Shaping a Minibinder for a Lactobacillus HTH Protein

A phenylalanine sits in a loop between two cysteines of the target, an HTH cro/C1-type domain-containing protein from Lactobacillus. Its ring and the neighbouring strands offer a largely hydrophobic surface to an 81-residue binder with two helices. Every structure here is computed, and every gain or loss in binding is an estimate rather than a measurement.

Target sequence: MKNRIKELRQNRKLSQNDIAKLLGVTRQAVSLYEQGKRQLNKNNIDTLAKYFNVSALYLQGYLIAECRWCGNKFVLTSDKDKDRYFYCPFCGRSPLTFKTK

Starting binder: GIERIREVLEFLRRRKRRQRRFVKRYPRNAKEVREEIKKSSDEEEVKELKEIVEESARRAAAAKRRFKIKMKILEEFLREQ

In silico complex, binder last:
Amino acid sequence: MKNRIKELRQNRKLSQNDIAKLLGVTRQAVSLYEQGKRQLNKNNIDTLAKYFNVSALYLQGYLIAECRWCGNKFVLTSDKDKDRYFYCPFCGRSPLTFKTK
Amino acid sequence: GIERIREVLEFLRRRKRRQRRFVKRYPRNAKEVREEIKKSSDEEEVKELKEIVEESARRAAAAKRRFKIKMKILEEFLREQ
């Protein structure tokens, strides 16, 4: 599953070096985190989640879907699945909300 | 009257078909999430995700059963008319 570090960094026009300074690691380590070739530890996840103002789950690539009508939640592992869940699997209504926090 | 009940039944059948598609997809999604959870060493993350997946699986099954019961009741009512 692909994390959102690169996406969130680029949306804020930050360099990999900016993230490296924040985490106390090298720029190369940040590149490996973004590629998924190196796993983030809990401290780095919490630091980035707080910095980007998102949940730790969202940062790691999960997406919590919630239906405003019935209040039920479920988890997606890809943004591509948002289109496949146009209708709520519990009550059949639309739309769903997708949480970043 | 009977005409209105048939209209409601047709609406429910269309909604049931749509919901059946999403209910079929949900177990696949839940399986994918469970596989991702196995890759995590973060105990709190695993606990949170498992709770959501288990609750949503129960809710999806309950919703499917309620739709089947409502459809059966309406169909039986129409046969008796």
């Amino acid at each position: 599953m692909k994390n959102r570090i690169k996406e969130l960094r680029q949306n804020r026009k930050l360099s990999q070096n900016d993230i490296a300074k924040l985490l106390g690691v090298t720029r190369q380590a940040v590149s490996l985190y973004e590629q998924g070739k190196r796993q983030l530890n809990k401290n780095n996840i919490d630091t980035l989640a707080k910095y980007f103002n998102v949940s730790a789950l969202y940062l790691q690539g999960y997406l919590i879907a919630e239906c405003r009508w019935c209040g039920n939640k479920f988890v997606l592992t890809s943004d591509k699945d948002k289109d496949r869940y146009f209708y709520c699997p519990f009550c059949g209504r639309s739309p769903l909300t997708f949480k970043t926090k | 009257g009977i005409e209105r009940i048939r209209e409601v039944l047709e609406f429910l059948r269309r909604r049931k078909r749509r919901q059946r598609r999403f209910v079929k997809r949900y177990p696949r999604n839940a399986k994918e999430v469970r596989e991702e959870i196995k890759k995590s060493s973060d105990e709190e993350e695993v606990k949170e995700l498992k709770e959501i997946v288990e609750e949503s699986a129960r809710r999806a099954a309950a919703a499917k059963r309620r739709f089947k019961i409502k459809m059966k009741i309406l169909e039986e009512f129409l046969r008796e008319q």

That phenylalanine is target Phe90. Each variant carries substitutions in the binder and is compared with the working design, the best so far.

Following R15D and F22Y, how does the binder compare with the starting design? Prediction: It binds far worse.

In the first helix, Arg15 hydrogen-bonds to the backbone of target Gly92, while Phe22 rests against target Arg84, Tyr85, Tyr87 and Pro89. The variant reverses a charge and adds a hydroxyl to the ring. It has no reliable placement on the target, so the cause is unclear.

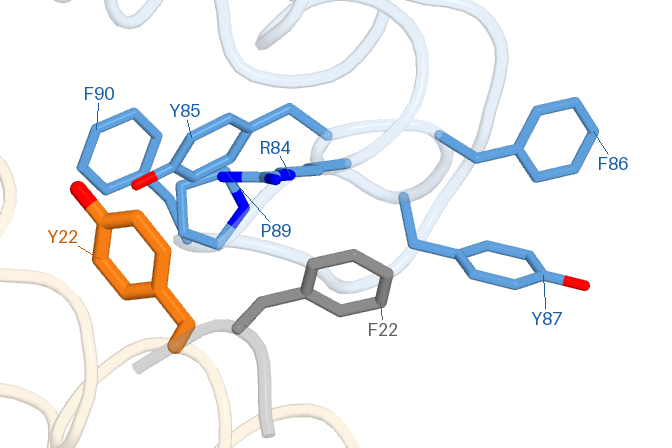
F22Y overlaid on the earlier pose near target Tyr85, Tyr87 and Pro89, with the old side chain gray, the new one orange and target residues blue. Here and below, any dashes link polar atoms that lie close in one sampled model; a bond that most other predictions lack is treated as absent in the text.

Is binding preserved, improved or reduced following R25L and A60I? Prediction: Greatly reduced.

Leu25 keeps the arginine's contacts with target Arg84 and Tyr85 without its repelling charge. In the second helix, Ile60 meets target Phe90 as alanine did. Binder Arg18 loses its hydrogen bond to target Tyr87, but the contacts hardly explain so large a drop.

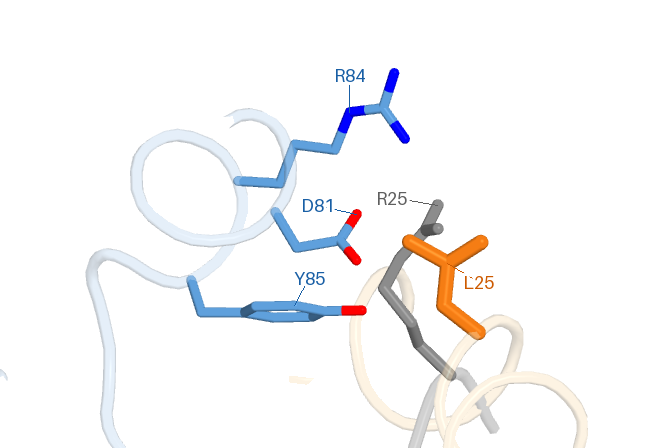
R25L beside target Asp81, Arg84 and Tyr85.

Is the R15D, N29D variant a weaker or stronger partner for the target? Prediction: Much weaker, it appears.

Asp15 makes no lasting contact. Asn29, in the first helix, hydrogen-bonds to the backbone of target Val75, whereas Asp29 only lies against target Thr77, and the binder shifts. Aspartate lacks asparagine's hydrogen-bond donor, which may contribute.

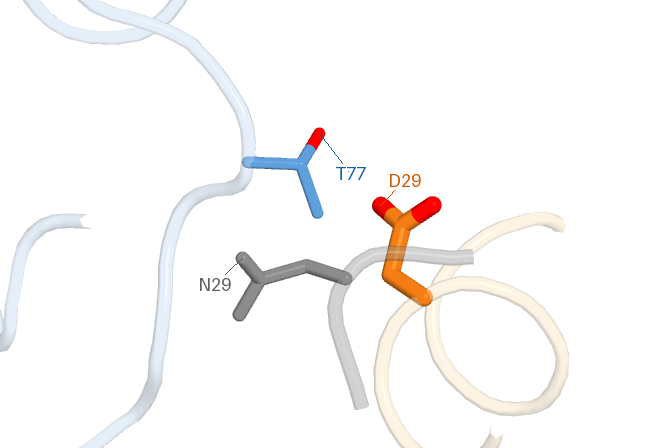
N29D near target Thr77, with the old binder overlaid on the new pose.

With F22Y and S56A, how does binding compare with the working design? Prediction: It is far worse.

Ser56, in the second helix, touches target Phe74 and Phe90. Alanine might seem suited to these rings, yet removing this hydroxyl while adding one at position 22 leaves the binder's position uncertain.

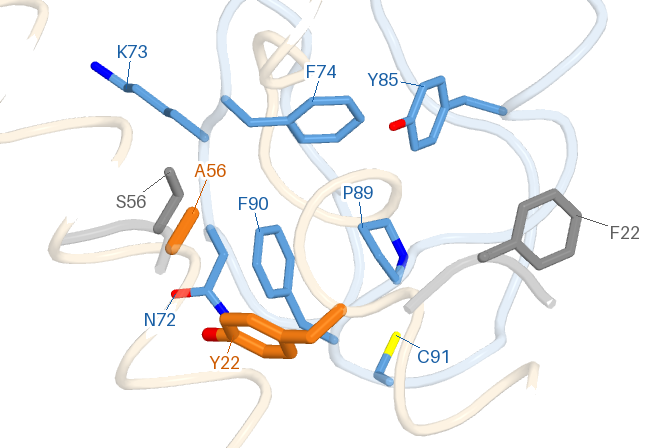
F22Y and S56A overlaid on the earlier pose near target Phe74, Tyr85, Pro89 and Phe90.

Do F22Y and R25M preserve, improve or reduce binding? Prediction: They reduce it.

Tyr22 retains the phenylalanine's partners and adds target Phe86, so the larger ring can fit. Met25 stays against target Arg84 and Tyr85. Binder Arg18 again loses its hydrogen bond, and removing the charge at position 25 again brings no net benefit.

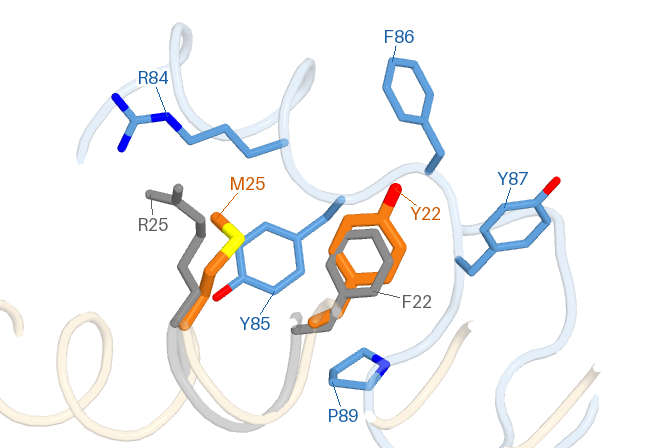
F22Y and R25M among target Arg84, Tyr85, Phe86, Tyr87 and Pro89.

Do Y26F and I52K make a weaker or stronger partner? Prediction: A much weaker one.

Tyr26 in the first helix touches target Phe74, and Ile52 in the second covers the target strand from Lys73 to Val75. No dependable complex emerges. Lysine plausibly suits this greasy patch poorly, especially beside another lysine, though the lost tyrosine hydroxyl could also matter.

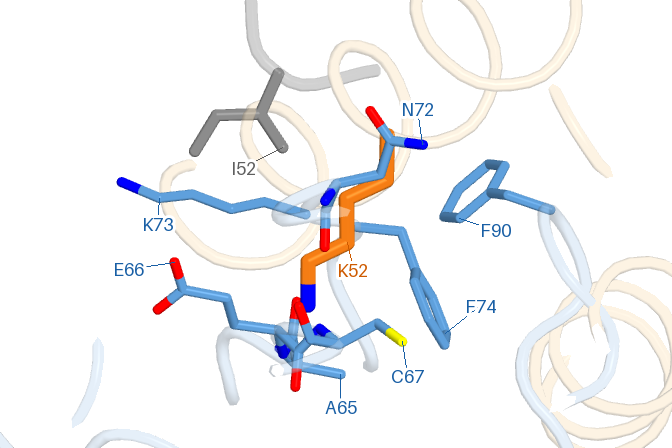
I52K overlaid on the earlier pose near target Lys73, Phe74 and Phe90.

How does the binder compare after S56A and R59N? Prediction: It binds far worse.

Arg59, a turn beyond Ser56, hydrogen-bonds to target Asn72 and leans on target Phe90. Both substitutions trim side chains around that ring, perhaps loosening the fit, but the model cannot place the variant with confidence.

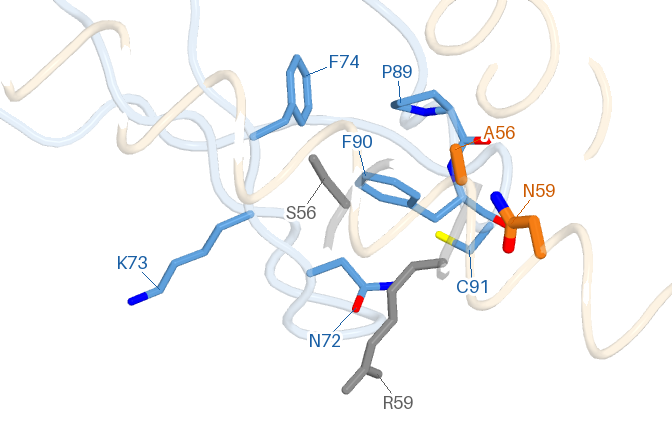
S56A and R59N overlaid on the earlier pose near target Asn72, Phe74 and Phe90.

Is binding preserved, improved or reduced by V33S and L49I? Prediction: Sharply reduced.

Val33 in the first helix contacts target Val75 and Thr77, and Leu49 in the second contacts target Leu57, Tyr62 and Val75. Serine removes hydrophobic surface and isoleucine moves a branch toward the backbone. Either could spoil the packing, and no clear binding position remains.

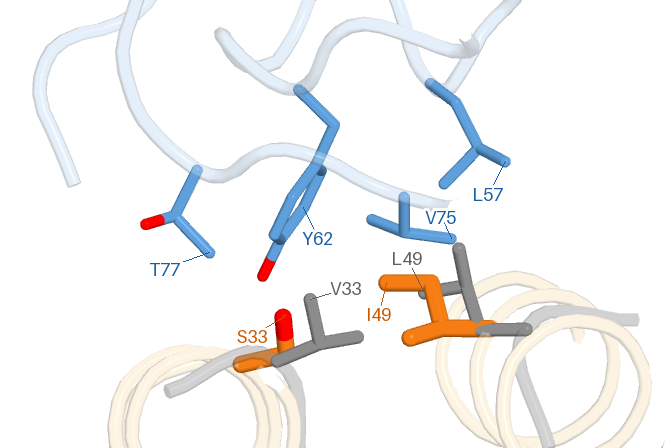
L49I and V33S near target Leu57, Tyr62, Val75 and Thr77.

Is the R18F, S56Y variant a weaker or stronger partner? Prediction: Far weaker, it seems.

Phenylalanine cannot supply the hydrogen bond from Arg18, in the first helix, to target Tyr87. Tyrosine at position 56 may crowd target Phe74 and Phe90. Without a trustworthy complex, both explanations are tentative.

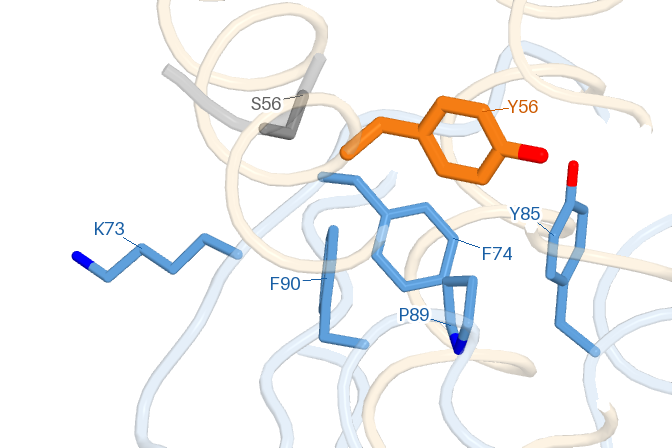
S56Y overlaid on the earlier pose near target Phe74, Tyr85 and Phe90.

Following R15A and I52V, how does binding compare? Prediction: It is far better.

Ala15 only grazes target Gly92, giving up a hydrogen bond but removing a positive charge near target Arg93. Val52 keeps all of the isoleucine's partners with a smaller side chain. Binder Phe11 now reaches target Gly92, Phe22 trades target Arg84 and Tyr87 for Phe74, and binder Tyr26 hydrogen-bonds to the backbone of target Val75.

Less repulsion and closer seating may both help, though the credit cannot be divided. Both substitutions enter the working design.

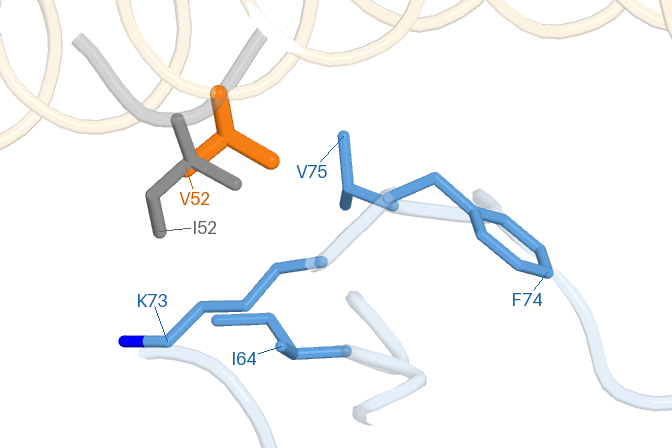
I52V against target Lys73, Phe74 and Val75.

Do F11Q and R59N preserve, improve or reduce binding? Prediction: They greatly reduce it.

Gln11, early in the first helix, loses the ring's contact with target Gly92. Asn59 still bonds to target Asn72 and touches Phe90. Farther away, binder Glu36 leaves target Met1, and binder Asp42 loses its salt bridge to target Lys42, suggesting a disturbance across the interface.

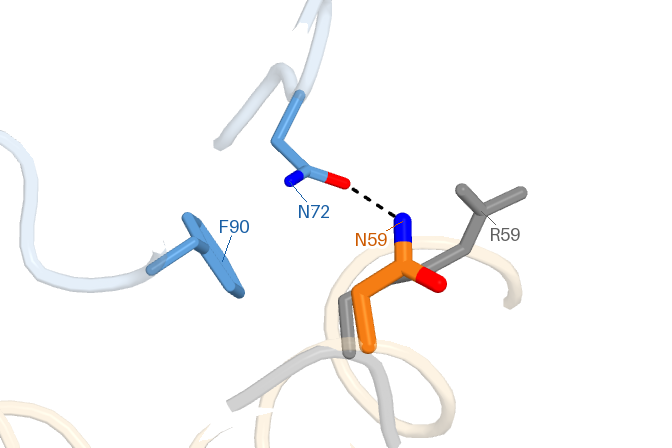
R59N beside target Asn72 and Phe90.

Do F11Q and F22Y give a weaker or stronger partner? Prediction: Much weaker.

Phe22 now sits against target Phe74, Tyr85 and Pro89. Making both binder positions more polar may weaken the first helix's hydrophobic contacts, although the resulting complex is too uncertain to inspect.

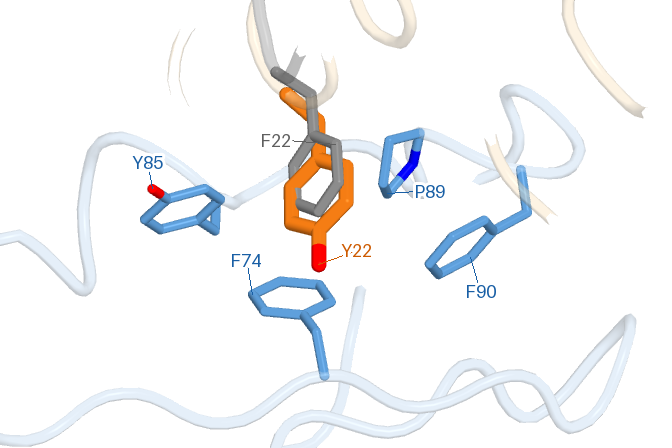
F22Y overlaid on the earlier pose among target Phe74, Tyr85, Pro89 and Phe90.

How does the binder compare with the working design after F22Y and F67I? Prediction: It binds far worse.

Phe67, in the second helix, lies against target Cys91, which the shorter isoleucine may struggle to reach. The binder finds no convincing position, and Tyr22 could equally be responsible.

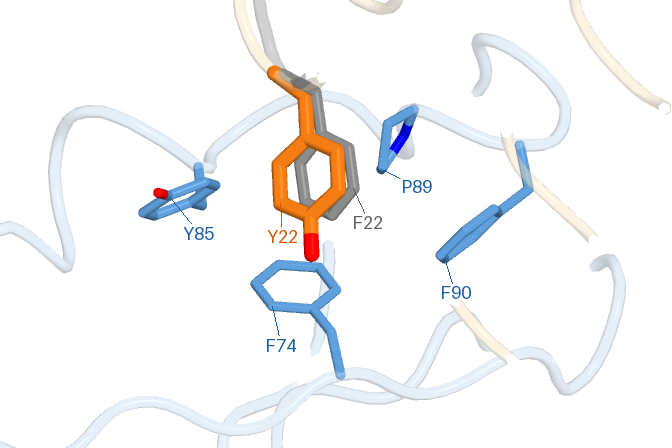
F22Y overlaid on the earlier pose near target Phe74, Tyr85 and Pro89.

Is binding preserved, improved or reduced with F22Y and A63G? Prediction: Greatly reduced.

Ala63 presents its methyl group to target Phe90. Glycine removes that group and tends to destabilize helices. The placement becomes unreliable, and the effect of Tyr22 again cannot be separated.

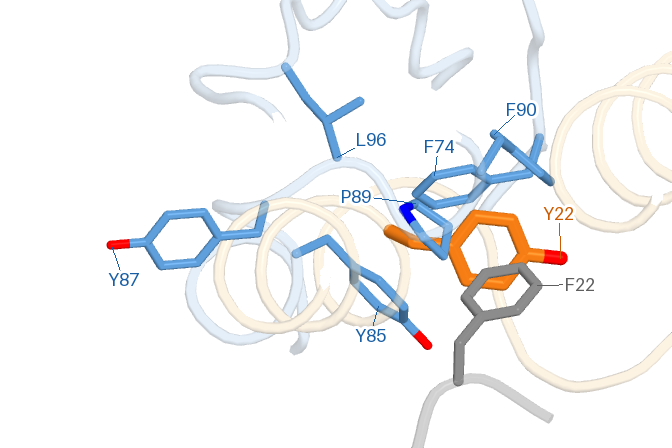
F22Y overlaid on the earlier pose near target Phe74, Tyr85, Tyr87 and Pro89.

Is the K39R, A60G variant a weaker or stronger partner? Prediction: Far weaker, apparently.

Lys39, ending the first helix, only brushes target Met1, and arginine keeps its charge. Gly60 removes a methyl group from beside target Phe90, making it the likelier culprit, though no firm structure confirms this.

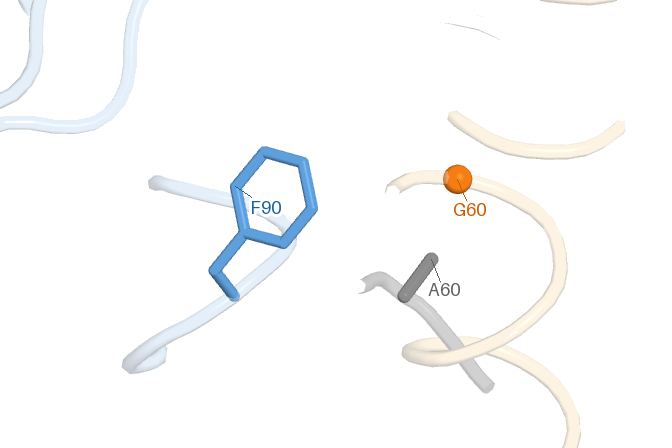
A60G beside target Phe90.

With R18N and S41E, how does binding compare? Prediction: It is better.

Arg18 in the working design simply rests on target Tyr87. Asn18 keeps that contact and hydrogen-bonds to the backbone of target Tyr87 and Cys88, a job suited to a short amide. Binder Asn29 also gains bonds to target Val75 and Thr77.

Position 41, in the binder's loop, has no persistent contact before or after. Asn18 thus seems the likelier contributor, but both substitutions are carried forward.

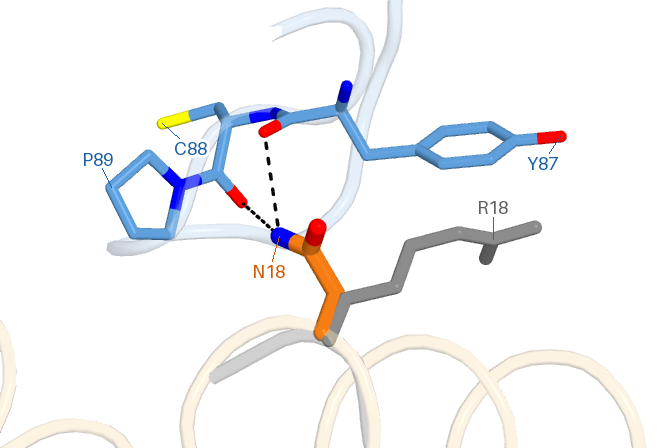
R18N beside target Tyr87, Cys88 and Pro89.

Do D42W and F67V preserve, improve or reduce binding? Prediction: They reduce it sharply.

In the binder's loop, Trp42 touches target Asn41 and Lys42 but forfeits the salt bridge. Val67 no longer holds target Cys91. The binder shifts and loses some contacts from Asn29 and Val33, perhaps because both ends of the interface loosen together.

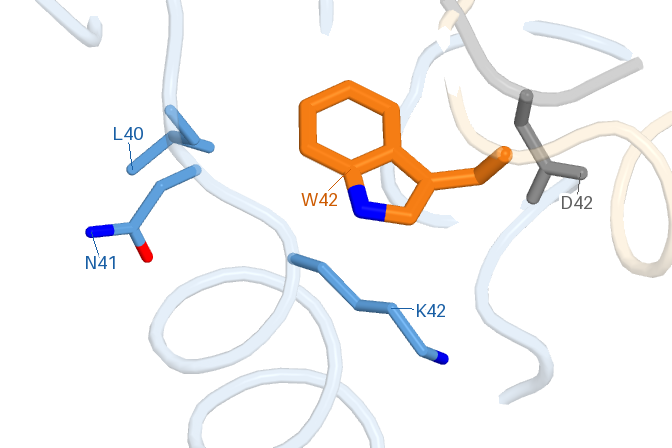
D42W near target Leu40, Asn41 and Lys42.

The best design combines R15A, R18N, S41E and I52V. It is predicted to bind far better than the starting design, with a confidently modelled interface.

Final binder: GIERIREVLEFLRRAKRNQRRFVKRYPRNAKEVREEIKKSEDEEEVKELKEVVEESARRAAAAKRRFKIKMKILEEFLREQ

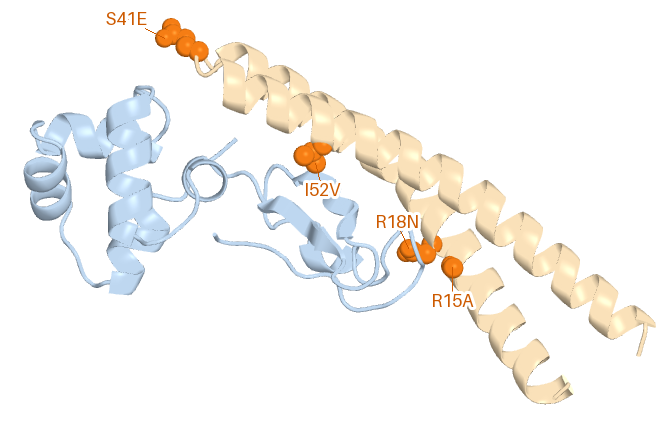
The final complex, with the target pale blue, the binder pale orange and side chains that differ from the start as orange spheres.

The predictions favor compact binder side chains around target Phe74 and Phe90: Val52, Ser56, Ala60 and Ala63, bordered by Arg59. They favor phenylalanines at binder positions 11, 22 and 67, against target Gly92, Pro89 and Cys91 respectively, with Val33 and Leu49 continuing the hydrophobic surface. Binder Asn18, Tyr26 and Asn29 supply hydrogen bonds to the target's backbone, Asp42 pairs with target Lys42, and a small neutral residue suits position 15 near target Arg93.

The predictions discourage glycine or added bulk facing target Phe90, lysine at binder position 52, aspartate at 15 or 29, tyrosine at 22, and replacing Arg25 with a hydrophobic residue. Because substitutions always come in pairs here, each preference is an inference from combined effects.